Q: What chemical problem does a nanobody face on this thioredoxin family protein from Xanthocytophaga?

A: The surface mixes greasy side chains with charged and polar ones. A binder has to cover the former without stranding the latter away from water. All structures and outcomes here are model predictions, and experiments might show otherwise.

Q: These are the sequences, numbered sequentially along each chain rather than by an antibody scheme.

Target: MKKISELDFSNEVIQTDGLQIVHFYNPYSSHSNDTDMILEELYKTHNDVNFFKINLLHCGMLCDRYGISLPCVLVFENGVLQDLLQDVITKDTLVTKLTSLLSSN

Starting nanobody: EVQLQASGGGFVQPGGSLRLSCAASGSSRRFFAMGWFRQAPGKEREFVSAIISLNGVRSYYADSVKGRFTISRDNSKNTVYLQMNSLRAEDTATYYCAPGGPDNLKYAERYWGQGTQVTVSS

Predicted complex (target, then binder):
């Protein structure tokens, strides 16, 4: 899963075709580690989906823009924000979201 | 596919006001971020304003329109509005709406339709 900075966000996430999953992680949070493990599993089985992670502590511009203050997952499709996952992030929740977005294509 | 149809343009004198609206066509798809963009003849496409409804509502404006334009959204109708006040000749352009924020100018054109013309002239 590719680690990017907020300077890379426009080119890697917004100006890229297809489905992009972006984890805003806190490196000092065990919940972020759990989310990373789930996303790494999905990354191995969904090669038609792009997975990114951004250090929440180093993304002030994006955090202000999207109202991000806690670890979360943003879902983009063809540059358009489709979903925010923040409360309970499980494998089933992410699989359900990915399945819905891929089938609508 | 989804296209967002902008409407409400017209001819107005400097200092006047117009209210543009933007509605989705072809789909009931909902978007967390909606933006207004414009293009004048012979100029590049330009970001105008965006509204992001994610963790609360956040509005963004190009420096050239801050304090004069107000973006708003009716979530029940999936409709976005742009209230344009204190209009100037340099605001003359075709206005387009699309999903996305200030960093999505390139992809925004995939979604906009014919646009709506705003002409500011005495």
């Amino acid at each position: 899963m590719k680690k990017i900075s907020e300077l890379d966000f426009s080119n890697e996430v917004i100006q890229t075709d297809g489905l992009q999953i972006v984890h805003f992680y806190n490196p000092y949070s065990s919940h972020s580690n759990d989310t990373d493990m789930i996303l790494e599993e999905l990354y191995k089985t969904h090669n038609d989906v792009n997975f990114f992670k951004i250090n929440l502590l180093h993304c002030g511009m994006l955090c202000d823009r999207y109202g991000i203050s806690l670890p979360c997952v943003l879902v983009f499709e063809n540059g358009v924000l489709q979903d925010l996952l923040q409360d309970v992030i499980t494998k089933d929740t992410l699989v359900t979201k990915l399945t819905s977005l891929l089938s609508s294509n | 596919e989804v296209q967002l149809q902008a409407s409400g343009g017209g001819f107005v004198q400097p200092g006047g006001s117009l209210r543009l609206s933007c509605a989705a066509s072809g789909s009931s798809r909902r978007f967390f971020a909606m933006g207004w963009f414009r293009q004048a003849p012979g100029k590049e496409r330009e970001f105008v304003s965006a509204i992001i409804s994610l963790n609360g509502v956040r509005s963004y404006y190009a420096d050239s329109v801050k304090g004069r334009f107000t973006i708003s959204r009716d979530n029940s109708k999936n409709t976005v509005y742009l209230q344009m006040n204190s209009l100037r000749a340099e605001d003359t352009a075709t206005y387009y709406c699309a999903p996305g924020g200030p960093d999505n100018l390139k992809y925004a054109e995939r979604y906009w339709g014919q646009g709506t013309q705003v002409t500011v002239s005495s």

What does the first round, L54I/K106D, do?

A: The nanobody's L54 lies in CDR2 and K106 in CDR3, but the starting design has no reliable pose, so neither has assignable contacts. The variant is predicted to bind more weakly. Rebranching the leucine and reversing the charge leave the pose unsettled.

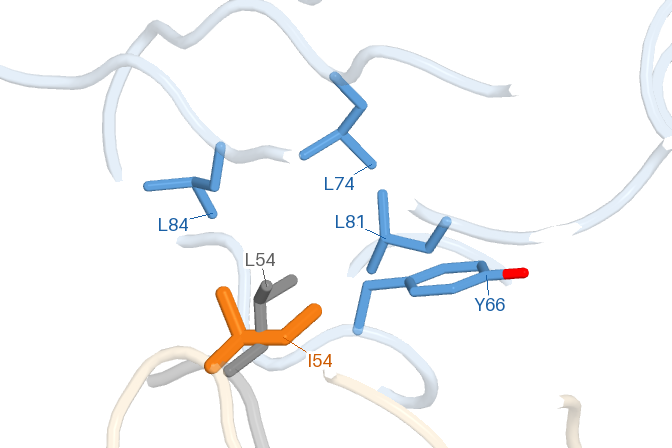
L54I near target Y66, L74, L81 and L84, with the old side chain gray, the new one orange and target residues blue. Dashes in these pictures mark polar contacts in a single prediction; only those that persist from model to model count as bonds in the text.

Q: What about L54Q/D103E?

A: This makes position 54 polar and lengthens an acid in CDR3, again with no known partners. It is expected to reduce affinity, and no dependable pose emerges to explain why.

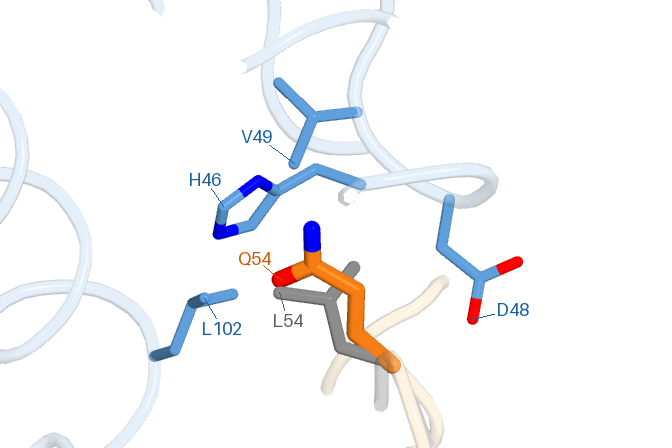
L54Q near target H46, D48, V49 and L102, with the old binder laid onto the new pose.

Q: And F31V/D103M?

A: The mutations remove a CDR1 ring and the CDR3 acid, both unplaced on the target. Weaker binding is predicted, with the placement still uncertain.

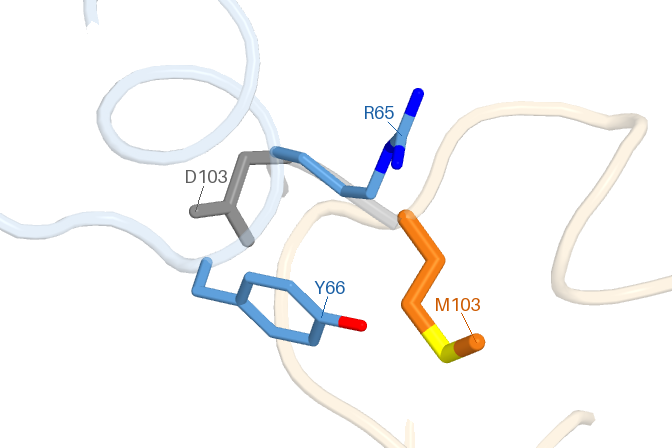
D103M near target R65 and Y66, with the old binder laid onto the new pose.

Q: How does L54P/Y107D fare?

A: Neither L54 nor CDR3's Y107 has an established contact, and the pair is expected to lower affinity. Proline restricts the backbone and aspartate adds charge, but without a credible complex neither can be blamed.

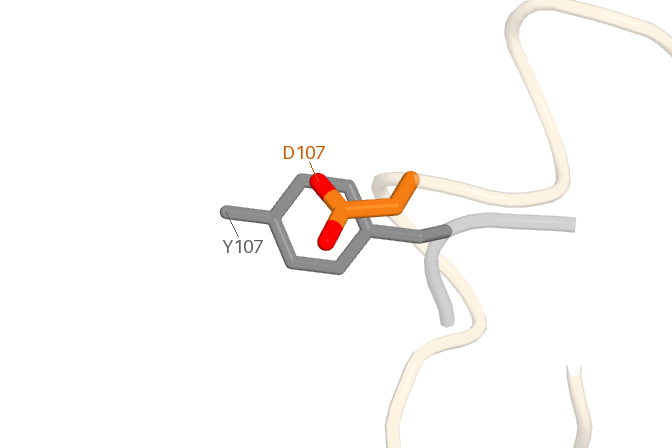
Y107D, with the old binder laid onto the new pose and no target residue close enough to draw.

Q: What happens with F32N/P99W/N104Q?

A: These alter CDR1 and CDR3 at positions with no defined partners. The variant is predicted to bind more weakly and finds no convincing pose. The starting sequence remains the best design so far.

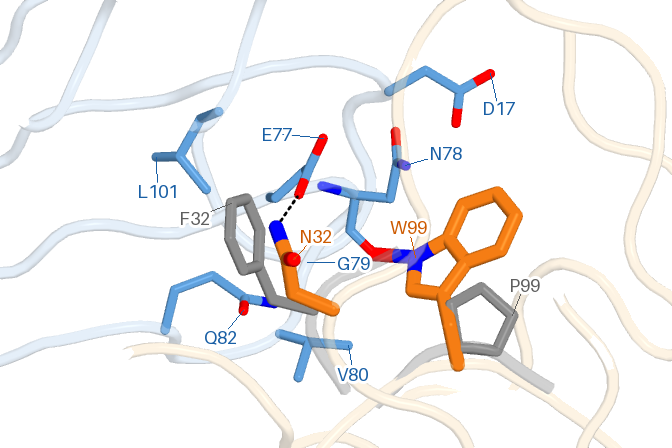
F32N/P99W near target D17, E77 to V80, Q82 and L101, with the old binder laid onto the new pose.

Q: What about N55F/L105W?

A: N55 in CDR2 and L105 in CDR3, also without assignable contacts, both become aromatic. This is predicted to bind more tightly, and both mutations are carried forward. A confident pose appears, with F55 against target G67, I68, C72, L84 and Q86, while W105 makes no consistent contact. Burying a ring in that largely nonpolar patch is the likely gain, though the mutations are not tested separately.

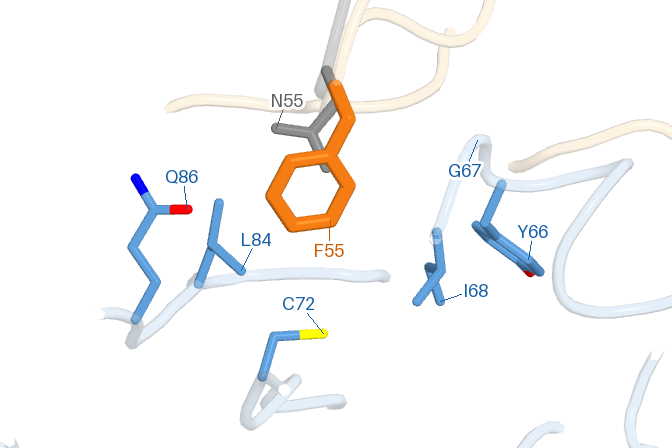
N55F among target Y66, G67, I68, C72, L84 and Q86.

Q: What does R29Y/Y107K do to that design?

A: R29 in CDR1 forms a salt bridge with target E77 and leans on Q82. Y107 hydrogen-bonds to target D17, including its backbone, and rests against N78 and G79. Predicted affinity is about the same, so neither mutation is kept. Y29 still touches target Q82, while K107 pairs with D17 and contacts Q15 and N78. The new salt bridge may offset the lost interactions.

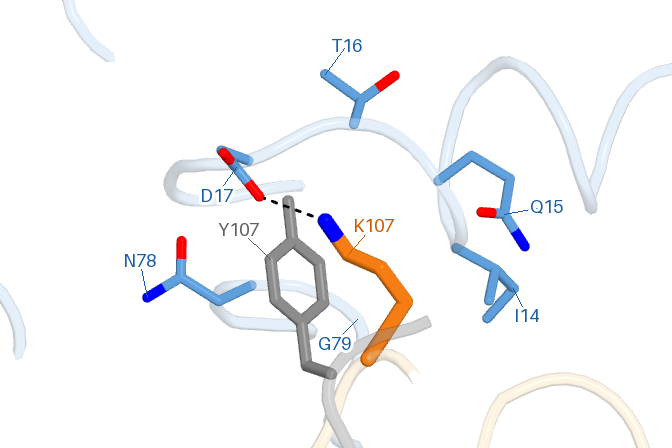
Y107K near target I14 to D17, N78 and G79.

Q: And F32Y/N104I/Y107F?

A: F32 lies along target L81, Q82, D83 and L84, N104 touches target I14, and Y107 has its bonds to D17. The combination is expected to reduce affinity sharply, and the pose becomes unreliable. An added hydroxyl may fit poorly at 32, and phenylalanine at 107 cannot make tyrosine's side-chain hydrogen bonds, but the effects cannot be separated.

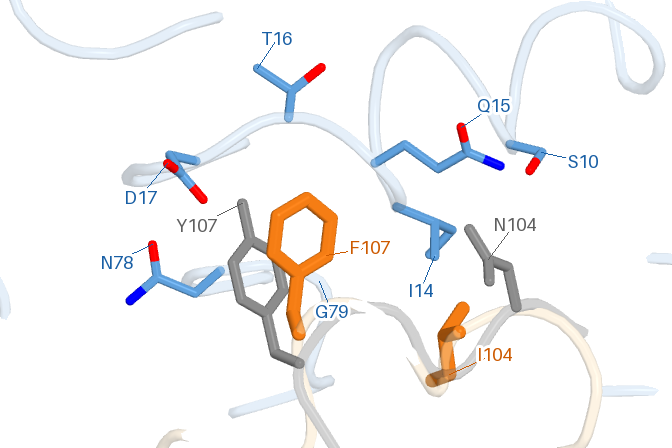
Y107F and N104I near target S10, I14 to D17, N78 and G79.

Q: How about R29F/F55K?

A: R29 has its bridge to target E77, and F55 covers the patch around target I68 and L84. Much weaker binding is predicted, with no trustworthy pose. Since an aromatic at 29 is tolerated in R29Y/Y107K, the likelier cause is lysine's charge on a greasy surface.

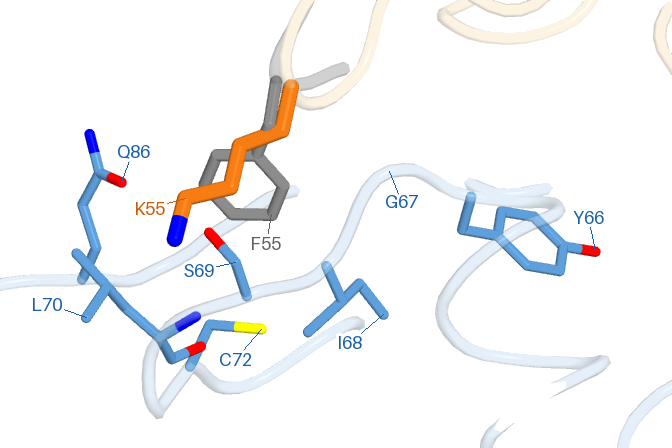
F55K near target Y66 to L70, C72 and Q86, with the variant laid onto the earlier design's pose.

Q: What comes of R30T/P99I?

A: R30 only grazes target Q82, while P99 in CDR3 sits against target V80. The variant is predicted to bind far more weakly and loses its defined placement. These modest contacts hardly explain that; proline may be holding CDR3 in shape.

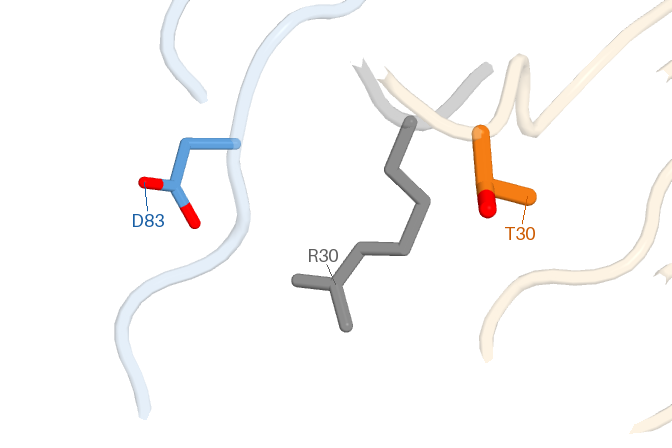
R30T near target D83.

Q: And L54G/D103F?

A: L54 nestles against target Y66, L74, L81 and L84, and D103 forms a salt bridge with target R65. A large drop in affinity is expected, and no firm pose remains. Glycine gives up side-chain packing and loosens the loop, while phenylalanine removes the charge pair. Either could be responsible.

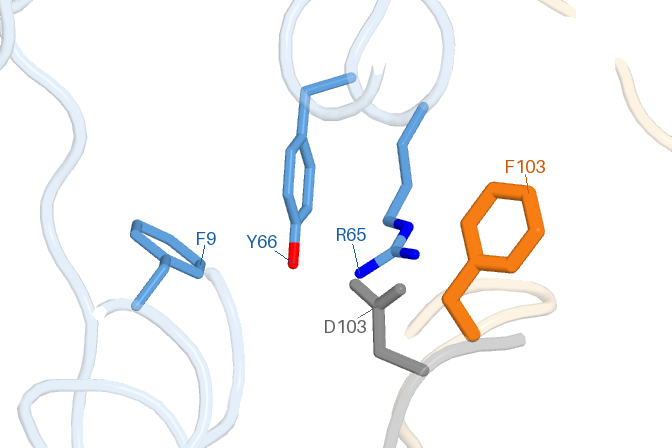
D103F near target F9, R65 and Y66.

Q: What about L54A/D103E?

A: The same hydrophobic contacts and salt bridge are at stake. This variant is predicted to bind much more tightly and becomes the best design so far.

A54 touches target Y66 and L84, while E103 leaves target R65 to hydrogen-bond with S10 and lie against I14. Nanobody F55 now reaches target L74 and makes a backbone-to-backbone hydrogen bond with Y66. Nanobody N104 gains a backbone bond to target Q15, and nanobody R58 loses contact with target G67.

Alanine may let CDR2 settle closer while retaining some packing, and glutamate reaches farther than aspartate. Neither earns sole credit, and D103E also appears in the unfavorable L54Q/D103E variant of the starting sequence.

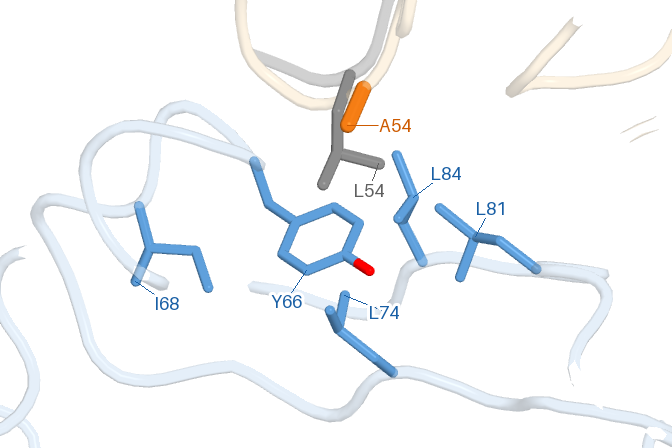
L54A among target Y66, I68, L74, L81 and L84.

Q: How does F32I/A54Y fare?

A: F32 covers the target strand from L81 to L84, and A54 fits beside target Y66 and L84. The pair is expected to reduce affinity greatly, leaving the pose uncertain. Tyrosine may crowd position 54, and isoleucine may cover the strand less well than a flat ring.

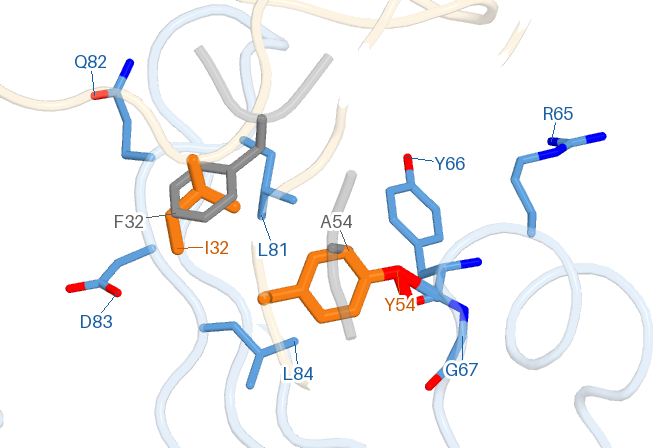
F32I/A54Y near target R65 to G67 and L81 to L84.

Q: And F55N/E103D?

A: Both restore starting residues, replacing F55 in its hydrophobic patch and E103 at target S10 and I14. Binding is predicted to be far weaker, without a reliable pose. Asparagine probably cannot replace the ring's packing, and aspartate may fall short of target S10.

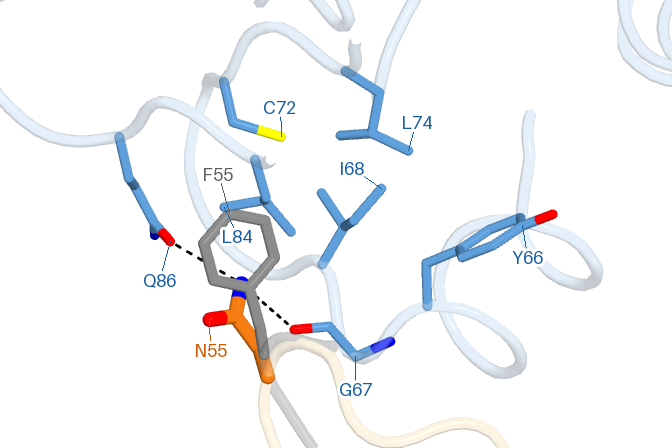
F55N among target Y66 to I68, C72, L74, L84 and Q86.

Q: What does S53E/N104L/Y107G do?

A: S53 in CDR2 has no persistent contact, and N104 bonds to target Q15 through its backbone. Y107 packs against target T16 and D17 and hydrogen-bonds to the latter. The trio is expected to enhance affinity, and all three are kept.

E53 still has no steady partner, L104 retains the backbone bond, and G107 merely brushes target N78. Elsewhere in the nanobody, E103 gains a hydrogen bond to target Q15, R110 reaches target N78, and K106 loses its backbone bond to Q15. Removing tyrosine may let CDR3 rearrange, but the contacts do not clearly explain the gain.

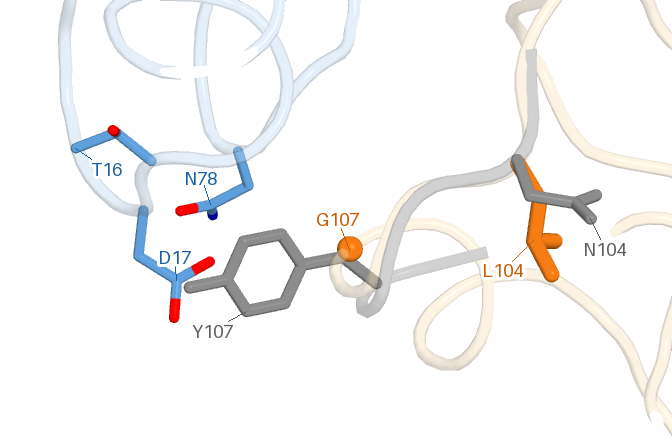
Y107G and N104L near target T16, D17 and N78.

Q: What about G56Y/P102F?

A: G56 in CDR2 skims target Y66 and G67, and P102 in CDR3 rests on target R65. Much weaker binding is predicted, so neither is kept. Y56 touches target G67 and F102 still meets R65, but nanobody R58 loses its packing on target D64 and R65, as does nanobody Y60 on R65. The added bulk probably pushes these neighbors away.

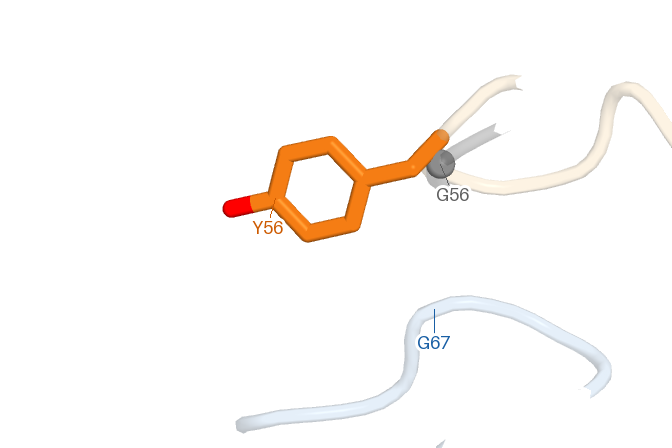
G56Y beside target G67.

Q: And F55Y/K106H?

A: F55 has its hydrophobic seat and backbone bond to target Y66, while K106 forms a salt bridge with target D17. This is expected to reduce affinity steeply. Y55 keeps target L84 and Q86, hydrogen-bonding to the latter's backbone, but loses the rest of the patch. H106 touches target I14 in place of the bridge, and nanobody R58 and Y60 lose the same packing as in the previous round. The hydroxyl may draw the ring out of its seat, though the lost charge could also matter.

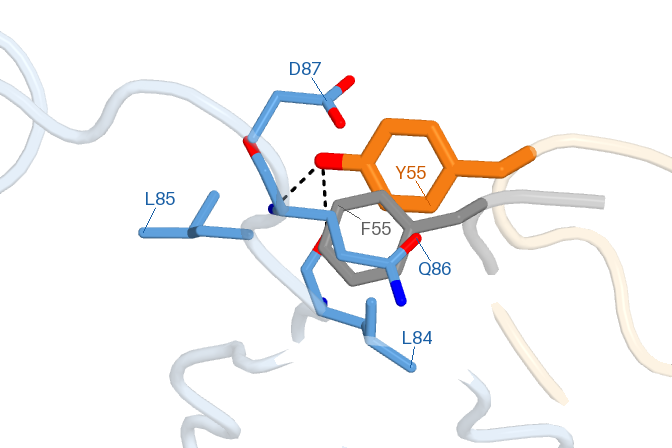
F55Y near target L84 to D87, with the old binder laid onto the new pose.

Q: Which design is best overall?

A: The one carrying S53E/L54A/N55F/D103E/N104L/L105W/Y107G. It has a confident modelled interface and is predicted to bind far more tightly than the start.

Final nanobody: EVQLQASGGGFVQPGGSLRLSCAASGSSRRFFAMGWFRQAPGKEREFVSAIIEAFGVRSYYADSVKGRFTISRDNSKNTVYLQMNSLRAEDTATYYCAPGGPELWKGAERYWGQGTQVTVSS

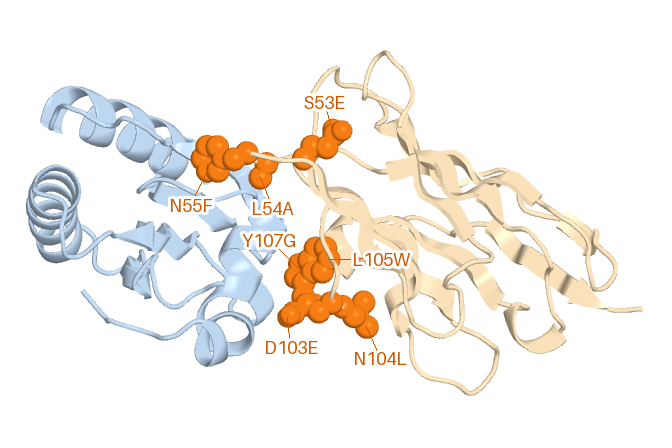
The final complex, with the target pale blue, the binder pale orange and side chains that differ from the start as orange spheres.

Q: What does this target want from a binder?

A: The predictions favor a hydrophobic center: phenylalanine at nanobody position 55 against target I68, C72, L74 and L84, a small alanine at 54, and F32 along target L81 to L84. Nanobody F31, P99 and Y111 cover target V80.

Around that center, they favor matched polar partners. Nanobody E103 reaches target S10 and Q15, K106 and R110 pair with target D17, and R58 pairs with target D64. Nanobody W105 ends up against target I14 and G79, while Y60 and P102 flank target R65.

They disfavor polar or charged groups at 55, large residues at 54, 56 or 102, and replacing F32 or P99. Every round changes several residues together, so these preferences remain inferences.